How can a small protein grip a surface where greasy side chains lie among charged ones? It must cover the nonpolar patches without burying charges that lack a partner. That is the problem posed by this arginine-rich site on the 4'-phosphopantetheinyl transferase from Armatimonas. Nothing here is measured: all structures and outcomes are computed predictions.

Target sequence: MTQVSAPEGVVVWLLELDTTAPLGYLSPDEQARAARFRFERDRRRYHVCRSALRVVLGERLQVPPEALEFTYGPQGKPECTGATFNVSHSNGLALIALGADGVDIEEIRHDIEPQSLGRSVFTPAELSHIHSVEDFFLAWTAKEALIKAEGSGFSSPLLKRTVWPALEPALAERFTLVRLDVPPGFAAALALQKTKKAARQLSGGS

Starting 72-residue minibinder: MSKKILKKLRKSIAKLGFDVDKKVKEFKELLRLFFGPDGEFIPEDSEESKKKEKKVFALFMAELRKEKKKKK

Modelled complex:
């Protein structure tokens, strides 16, 4: 596991799923979920990713990894009392973000048609800035990270909002969006909901 | 992808007059874009997978109908 450069208050770990040993600690429901994967590669990647998540969160929360209790939001997002985090994986890489609600990583695949595929997920304004598969996955990871940070999931009205190459003004008031430096062949982004720091600073300024 | 969704998809694409193999490939790529239950892996043939397939199918077909309308 290696750290990825991230904003203050956020820690991002990059995990290589095919070369990292699974650490165990999976709960009975996680073991049952692992057993449902058809291929050994996918089962192993799930184990590695979830065990690493438990270790990282256990250290943050000062709780044994096997004792962590996850709950799941309406979209299936894992949640743990006392921590803000998000996880994403693509191919053999995963990101674990602590201190942020949205992170996304995608392999840059060269066998897609960016404009045709993008019509389903991007606004016309976004599409006008997408000229390559690289542009496509930079834009998609940004949009996905934002949707995850908002927590609205697949039905998000954010699919109809412009987030690339820059957040439209109303979204920029609510969110910070950061491109993450990840290995070549991948794109990744991190999204943070803006706190009411300005309101707290004004109210605290006596 | 479930066999049921694939059959429905192929029939719907053909009815609209598009290249079936090309559009099925585009649908599969669209399906791969959408994350599983926030940050997690989705087993094939799970309830989560089927729910995602239905939602992506609706999104794809809405866009395909718009594309057909523009060609007129």
């Amino acid at each position: 596991m290696t750290q990825v450069s991230a904003p203050e208050g956020v820690v991002v770990w990059l995990l290589e799923l095919d070369t990292t040993a699974p650490l165990g600690y999976l709960s009975p429901d996680e073991q049952a979920r692992a057993a449902r994967f058809r291929f050994e590669r996918d089962r192993r990647r799930y184990h590695v990713c979830r065990s690493a998540l438990r270790v990282v969160l256990g250290e943050r929360l000062q709780v044994p990894p096997e004792a962590l209790e996850f709950t799941y939001g309406p979209q299936g997002k894992p949640e743990c009392t006392g921590a803000t985090f998000n996880v994403s994986h693509s191919n053999g890489l995963a990101l674990i973000a602590l201190g942020a609600d949205g992170v996304d990583i995608e392999e840059i695949r060269h066998d897609i048609e960016p404009q045709s595929l993008g019509r389903s997920v991007f606004t016309p304004a976004e599409l006008s800035h997408i000229h390559s598969v690289e542009d496509f996955f930079l834009a998609w990871t940004a949009k996905e990270a934002l949707i995850k940070a908002e927590g609205s999931g697949f039905s998000s009205p954010l699919l109809k909002r412009t987030v690339w190459p820059a957040l439209e003004p109303a979204l920029a008031e609510r969110f910070t969006l950061v491109r993450l430096d990840v290995p070549p062949g991948f794109a990744a982004a991190l999204a943070l909901q803006k706190t009411k720091k300005a309101a707290r600073q004004l109210s605290g300024g006596s | 992808m479930s066999k049921k969704i694939l059959k429905k998809l192929r029939k719907s694409i053909a009815k609209l007059g598009f290249d079936v193999d090309k559009k099925v490939k585009e649908f599969k790529e669209l399906l791969r874009l959408f994350f599983g239950p926030d940050g997690e892996f989705i087993p094939e043939d799970s309830e989560e997978s089927k729910k995602k397939e239905k939602k992506v199918f609706a999104l794809f077909m809405a866009e395909l109908r718009k594309e057909k309308k523009k060609k007129k």

Each design is compared with the reference, the best so far, which begins as the starting minibinder. Replacements are always in the binder, and the residues they contact are the target's.

Q: Binder L33, in helix 2, rests against target L117, F136 and W140, while loop residue F41 nestles among target F37, R45, Y46, C49 and H89. What do L33G and F41R do?

A: The modelled interface deteriorates sharply, and no reliable binding position emerges. Glycine removes a nonpolar side chain and can loosen a helix, while arginine brings positive charge near target R33 and R45. Either could be responsible.

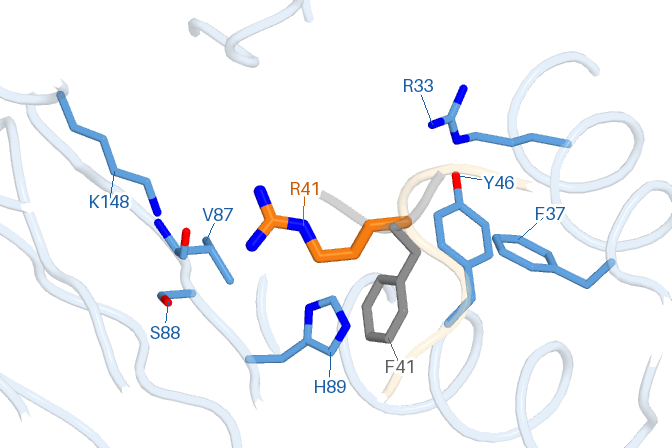
F41R laid onto the reference pose near target R33, F37, Y46 and H89, with the old side chain gray, the new one orange and target residues blue. Here and below, any dashes link polar atoms that lie close in one sampled model; the description keeps to bonds found in a majority of the models.

Q: Binder P37, in helix 2, has no lasting contact, and K55, in helix 3, lies against target F154. How does a design with P37L and K55G fare?

A: The modelled interaction is essentially unchanged. L37 finds no stable partner, G55 only grazes F154, and binder E29 leaves target I112. The lysine's contact appears dispensable here.

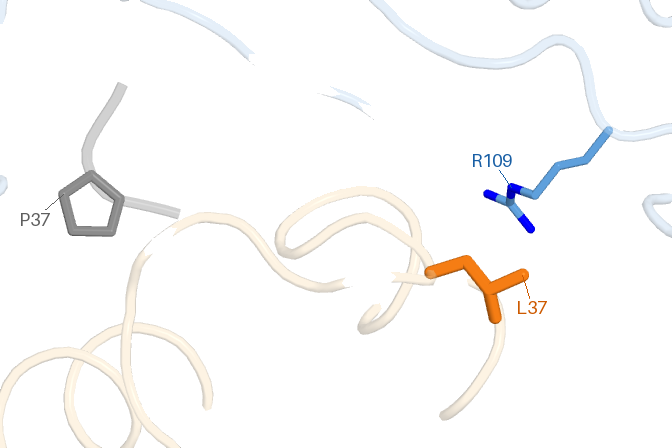
P37L near target R109, with the old binder laid onto the new pose.

Q: Binder R32, in helix 2, presses against the similarly charged target R109. What follows from R32M, together with P37R at the unengaged proline?

A: The modelled interface holds level. M32 hardly reaches R109, R37 lies against target E144, and binder E29 loses its salt bridge to R109. Relief from repulsion may be offset by that loss.

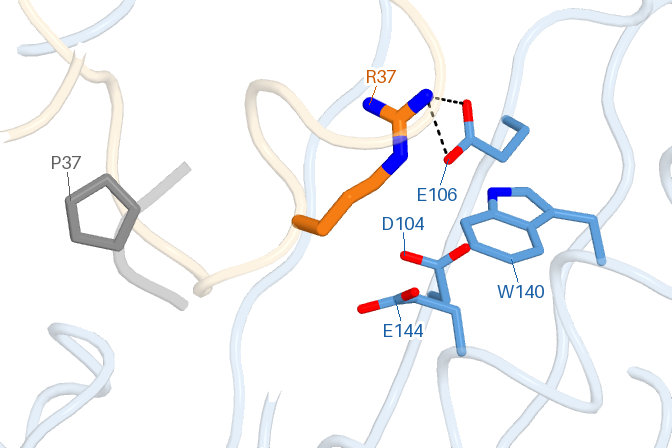
P37R near target D104, E106, W140 and E144, with the old binder laid onto the new pose.

Q: Binder K25, in helix 2, skims target D111. In helix 3, K55 meets target F154 and E63 lies along R119 and S120. What about K25L, K55M and E63K?

A: The modelled interaction gets much weaker, with no dependable placement of the binder. Reversing a charge beside R119 is a plausible cause, though the three replacements cannot be separated.

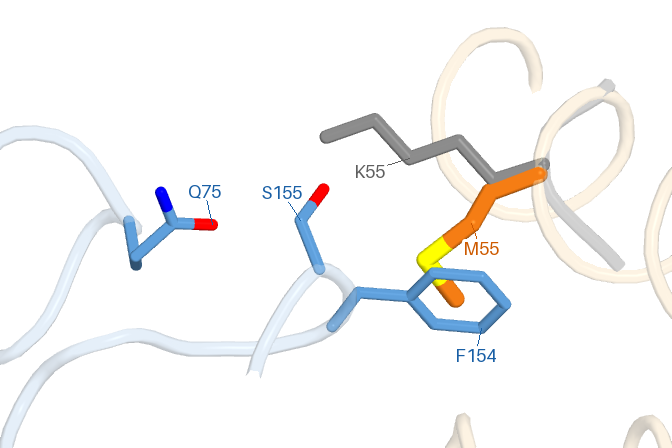
K55M laid onto the reference pose near target Q75, F154 and S155.

Q: Binder F35, in helix 2, has no regular partner, and loop residue E40 forms a salt bridge with target R50. What happens with F35Y and E40L?

A: There is no appreciable change in the modelled interface. Y35 stays unengaged, while L40 settles against target Y72 and G76 and makes a backbone hydrogen bond to R33. Binder E48 also pairs with target R36. These gains may compensate for the missing bridge.

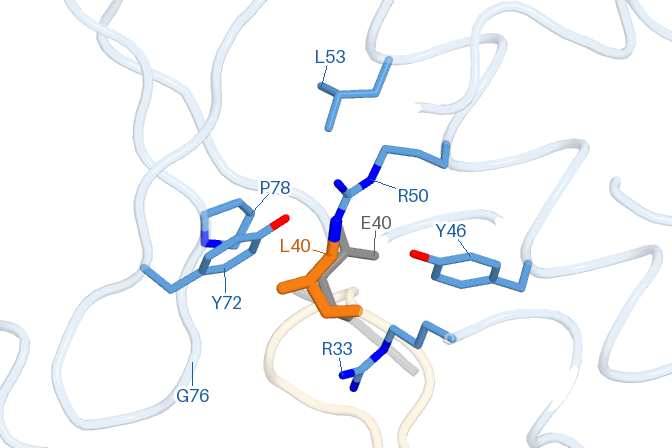
E40L near target R33, R50, Y72 and G76.

Q: Binder F41 occupies its largely aromatic niche, and E48, in helix 3, pairs with target R33. What is the effect of F41Q and E48D?

A: The modelled interaction stays about as strong. The binder shifts, leaving Q41 just brushing target F37 and D48 just brushing P74, and binder P43 and E63 each give up some contact. The contacts do not explain why these losses are tolerated.

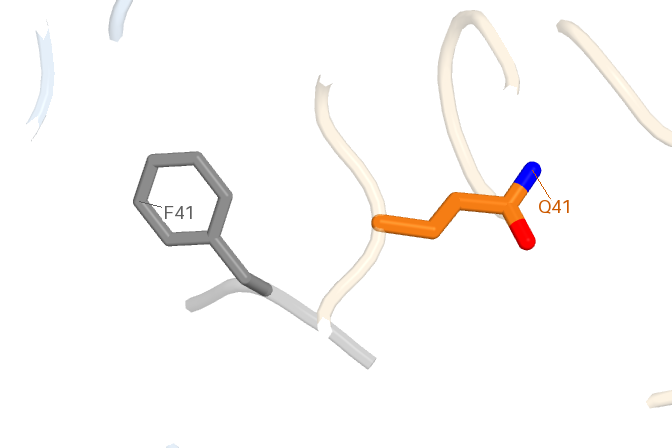
F41Q, with the old binder laid onto the new pose and no target residue close enough to draw.

Q: Binder L33 sits on target L117, F136 and W140, and E63 on R119 and S120. How does the design respond to L33Y and E63W?

A: The modelled interface deteriorates badly. Y33 keeps W140 but exchanges L117 and F136 for R109 and F137, while W63 hydrogen-bonds to the S120 backbone and leaves R119. Tyrosine may fit the leucine's space poorly, or the acid beside R119 may be missed.

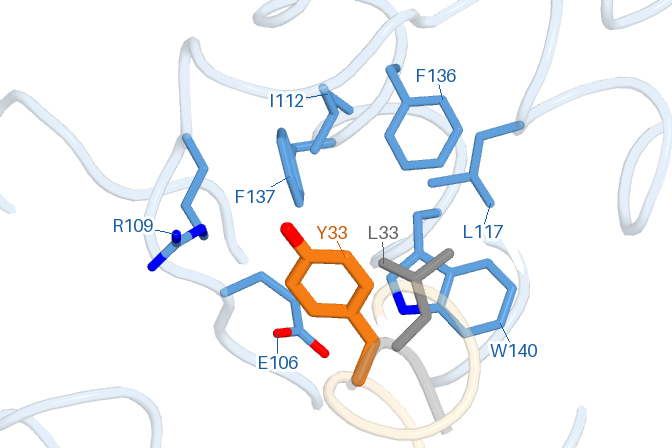
L33Y near target R109, L117, F136, F137 and W140.

Q: Binder P37 lacks a partner, and loop residue G39 shares a backbone hydrogen bond with target V87. What comes of P37A and G39E?

A: The modelled interaction is much as before. A37 makes a backbone hydrogen bond to target E106, and E39 trades V87 for G76, K77 and K148. Binder E63 slips off target R119. This looks like an even exchange.

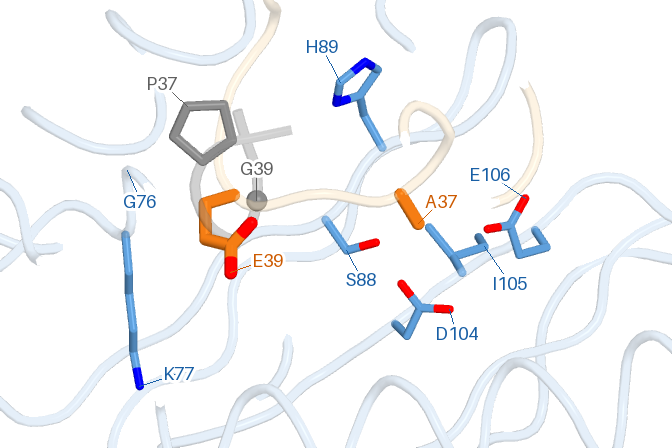
P37A and G39E near target G76, K77, H89 and E106, with the old binder laid onto the new pose.

Q: In helix 2, binder F34 covers target V121, W140 and F154, and D38 lightly touches V87 and K148. Binder E48 pairs with target R33. What do F34Y, D38M and E48Y bring?

A: The modelled interaction gets weaker. Y34 keeps the same neighbours and M38 makes only glancing contacts. Y48 abandons R33 for F154, which binder V56 no longer reaches. A hydroxyl in a nonpolar patch, or crowding around F154, could account for the decline.

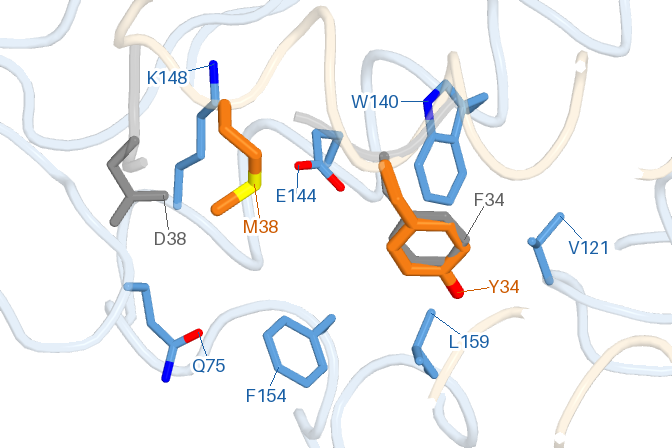
F34Y and D38M near target V121, W140, K148 and F154.

Q: Binder E29, in helix 2, pairs with target R109 and touches I112 and L117, close to acidic D111. Neither binder P37 nor K70, in helix 3, has a steady partner. What results from E29D, P37L and K70E?

A: The modelled interface improves, and this design becomes the reference. D29 keeps I112 and L117 but drops the bridge, L37 lies against target E144, G153 and F154, and E70 remains free. Binder R32 and E48 gain salt bridges to target D111 and R36, respectively. The leucine's packing may help, but P37L brought no gain alongside K55G, so the credit belongs to the combination.

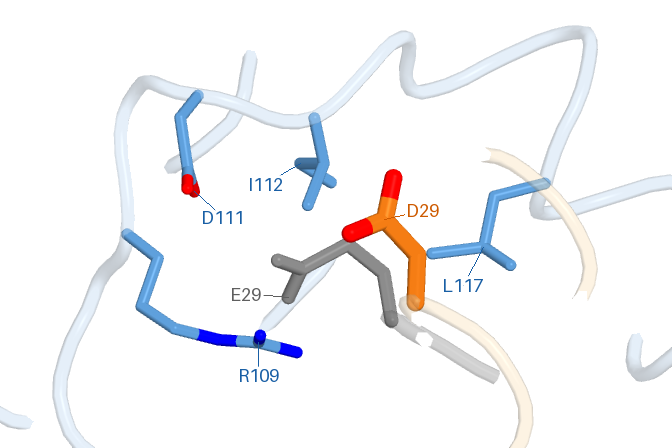
E29D near target R109, D111, I112 and L117.

Q: Binder F34 still covers target V121, W140 and F154, and D38 now rests on Q75. Where do F34M and D38T lead?

A: The modelled interaction gets stronger, so both replacements enter the reference. M34 retains W140 and F154, and T38 retains Q75. Binder L37 adds a backbone hydrogen bond to target E144 and binder E70 pairs with target R119, while the recently gained bridges to D111 and R36 disappear. Flexible methionine may let the helix seat better, although threonine could matter as much.

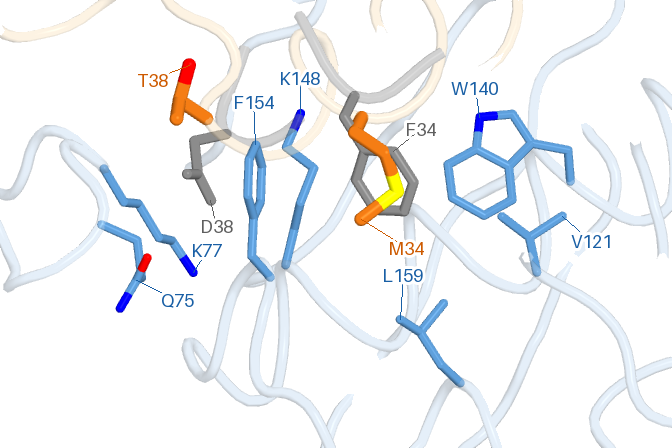
F34M and D38T near target Q75, V121, W140 and F154.

Q: In the binder's loop, E40 pairs with target R50, F41 fills its niche, and P43 lies against target R33, R36 and F37. How do E40D, F41P and P43I perform?

A: The modelled interface deteriorates. D40 bridges to target R33 and R50, but P41 keeps only F37 and Y46, and I43 only R36. Binder E48 also loses target R33. The loop seems to fit less closely.

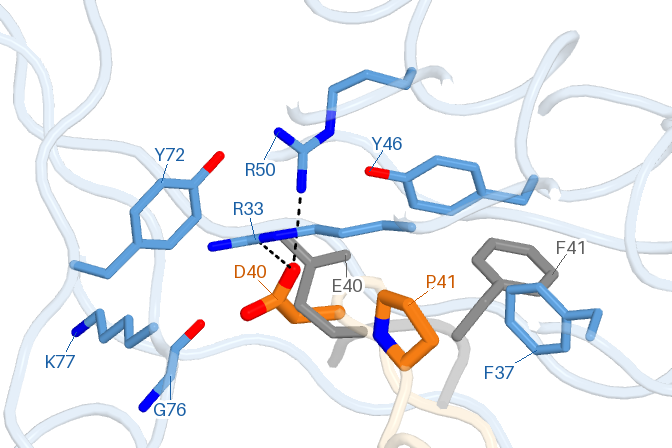
F41P and E40D near target R33, F37, Y46 and R50.

Q: With the same reference contacts, E40 to target R50 and F41 to its niche, what do E40D and F41P do without P43I?

A: The modelled interaction matches the reference, more or less. D40 again bridges to R33 and R50, adding a backbone hydrogen bond to G76. P41 touches F37, Y46 and H89 and keeps the backbone bond to R33, while helix 2 rearranges its contacts with W140 and F154. The comparison singles out P43I as the previous design's liability, probably because proline shapes the loop against the target.

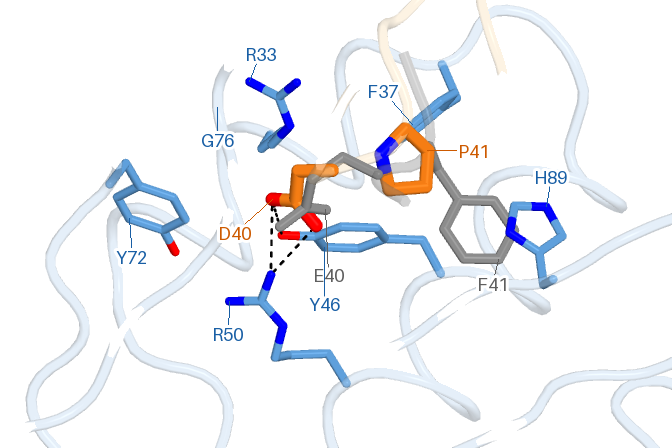
F41P and E40D near target R33, R50, G76 and H89.

Q: Binder E40 pairs with target R50, and L59, in helix 3, only skims target S120. What happens when E40D is combined with L59I?

A: The modelled interface improves, making this the reference. D40 engages both R33 and R50, and I59 lightly touches S120 and F154. Binder T38 and K52 gain hydrogen bonds to the backbones of target K77 and Q75, respectively, while binder E63 leaves S120. The shorter acid seems well placed between the arginines, but E40D is never tested alone.

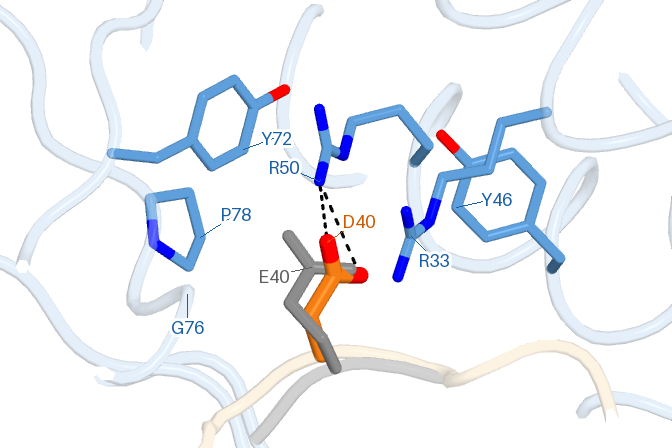
E40D near target R33, Y46, R50 and Y72.

Q: Binder R32 leans on target R109, and F41 remains in its niche. What is the result of R32N and F41P?

A: A weaker modelled interaction results. N32 scarcely reaches R109, and P41 again lacks target R45 and C49. Binder L37 replaces M34 against target W140, and binder K52 loses its bond to Q75. Both positions have tolerated replacement before, so the cost may lie in the combination or in asparagine's poor fit to a helix.

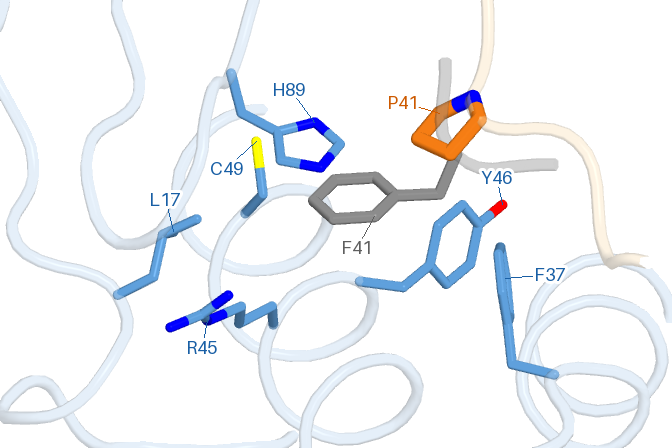
F41P near target F37, R45, Y46, C49 and H89.

The best design overall carries E29D, F34M, P37L, D38T, E40D, L59I and K70E. Its modelled interaction is much stronger than the starting binder's, and its interface is predicted with confidence.

Final sequence: MSKKILKKLRKSIAKLGFDVDKKVKEFKDLLRLMFGLTGDFIPEDSEESKKKEKKVFAIFMAELRKEKKEKK

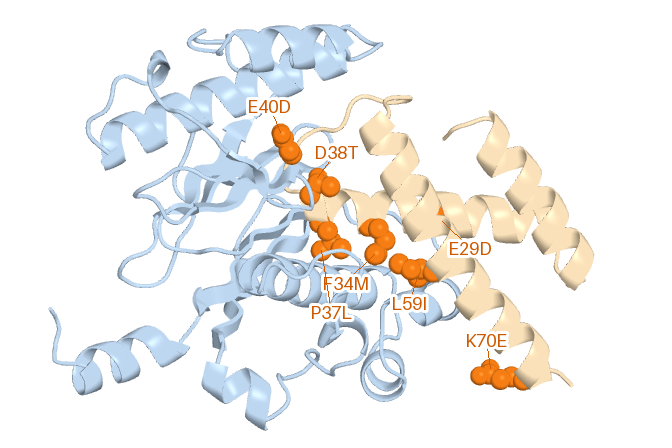
The final complex, with the target pale blue, the binder pale orange and the side chains that differ from the start shown as orange spheres.

What does this target want from a binder? The predictions favor a nonpolar face on helix 2: binder L30 and L33 over target L117, L33 and M34 against W140, and M34 and L37 against F154. In the loop, they favor proline at binder position 43 and retain F41 in its aromatic niche, although that ring is sometimes replaceable.

Around this core, the favored design sets acids against arginines: binder D29 by target R109, D40 between R33 and R50, E48 by R33, and E63 and E70 by R119. Binder T38 and K52 add hydrogen bonds to the target backbone.

The predictions argue against P43I. They also suggest caution with glycine or tyrosine at binder position 33, tyrosine at 34, arginine at 41, and lysine or tryptophan at 63, though each of these appears only in company with other replacements.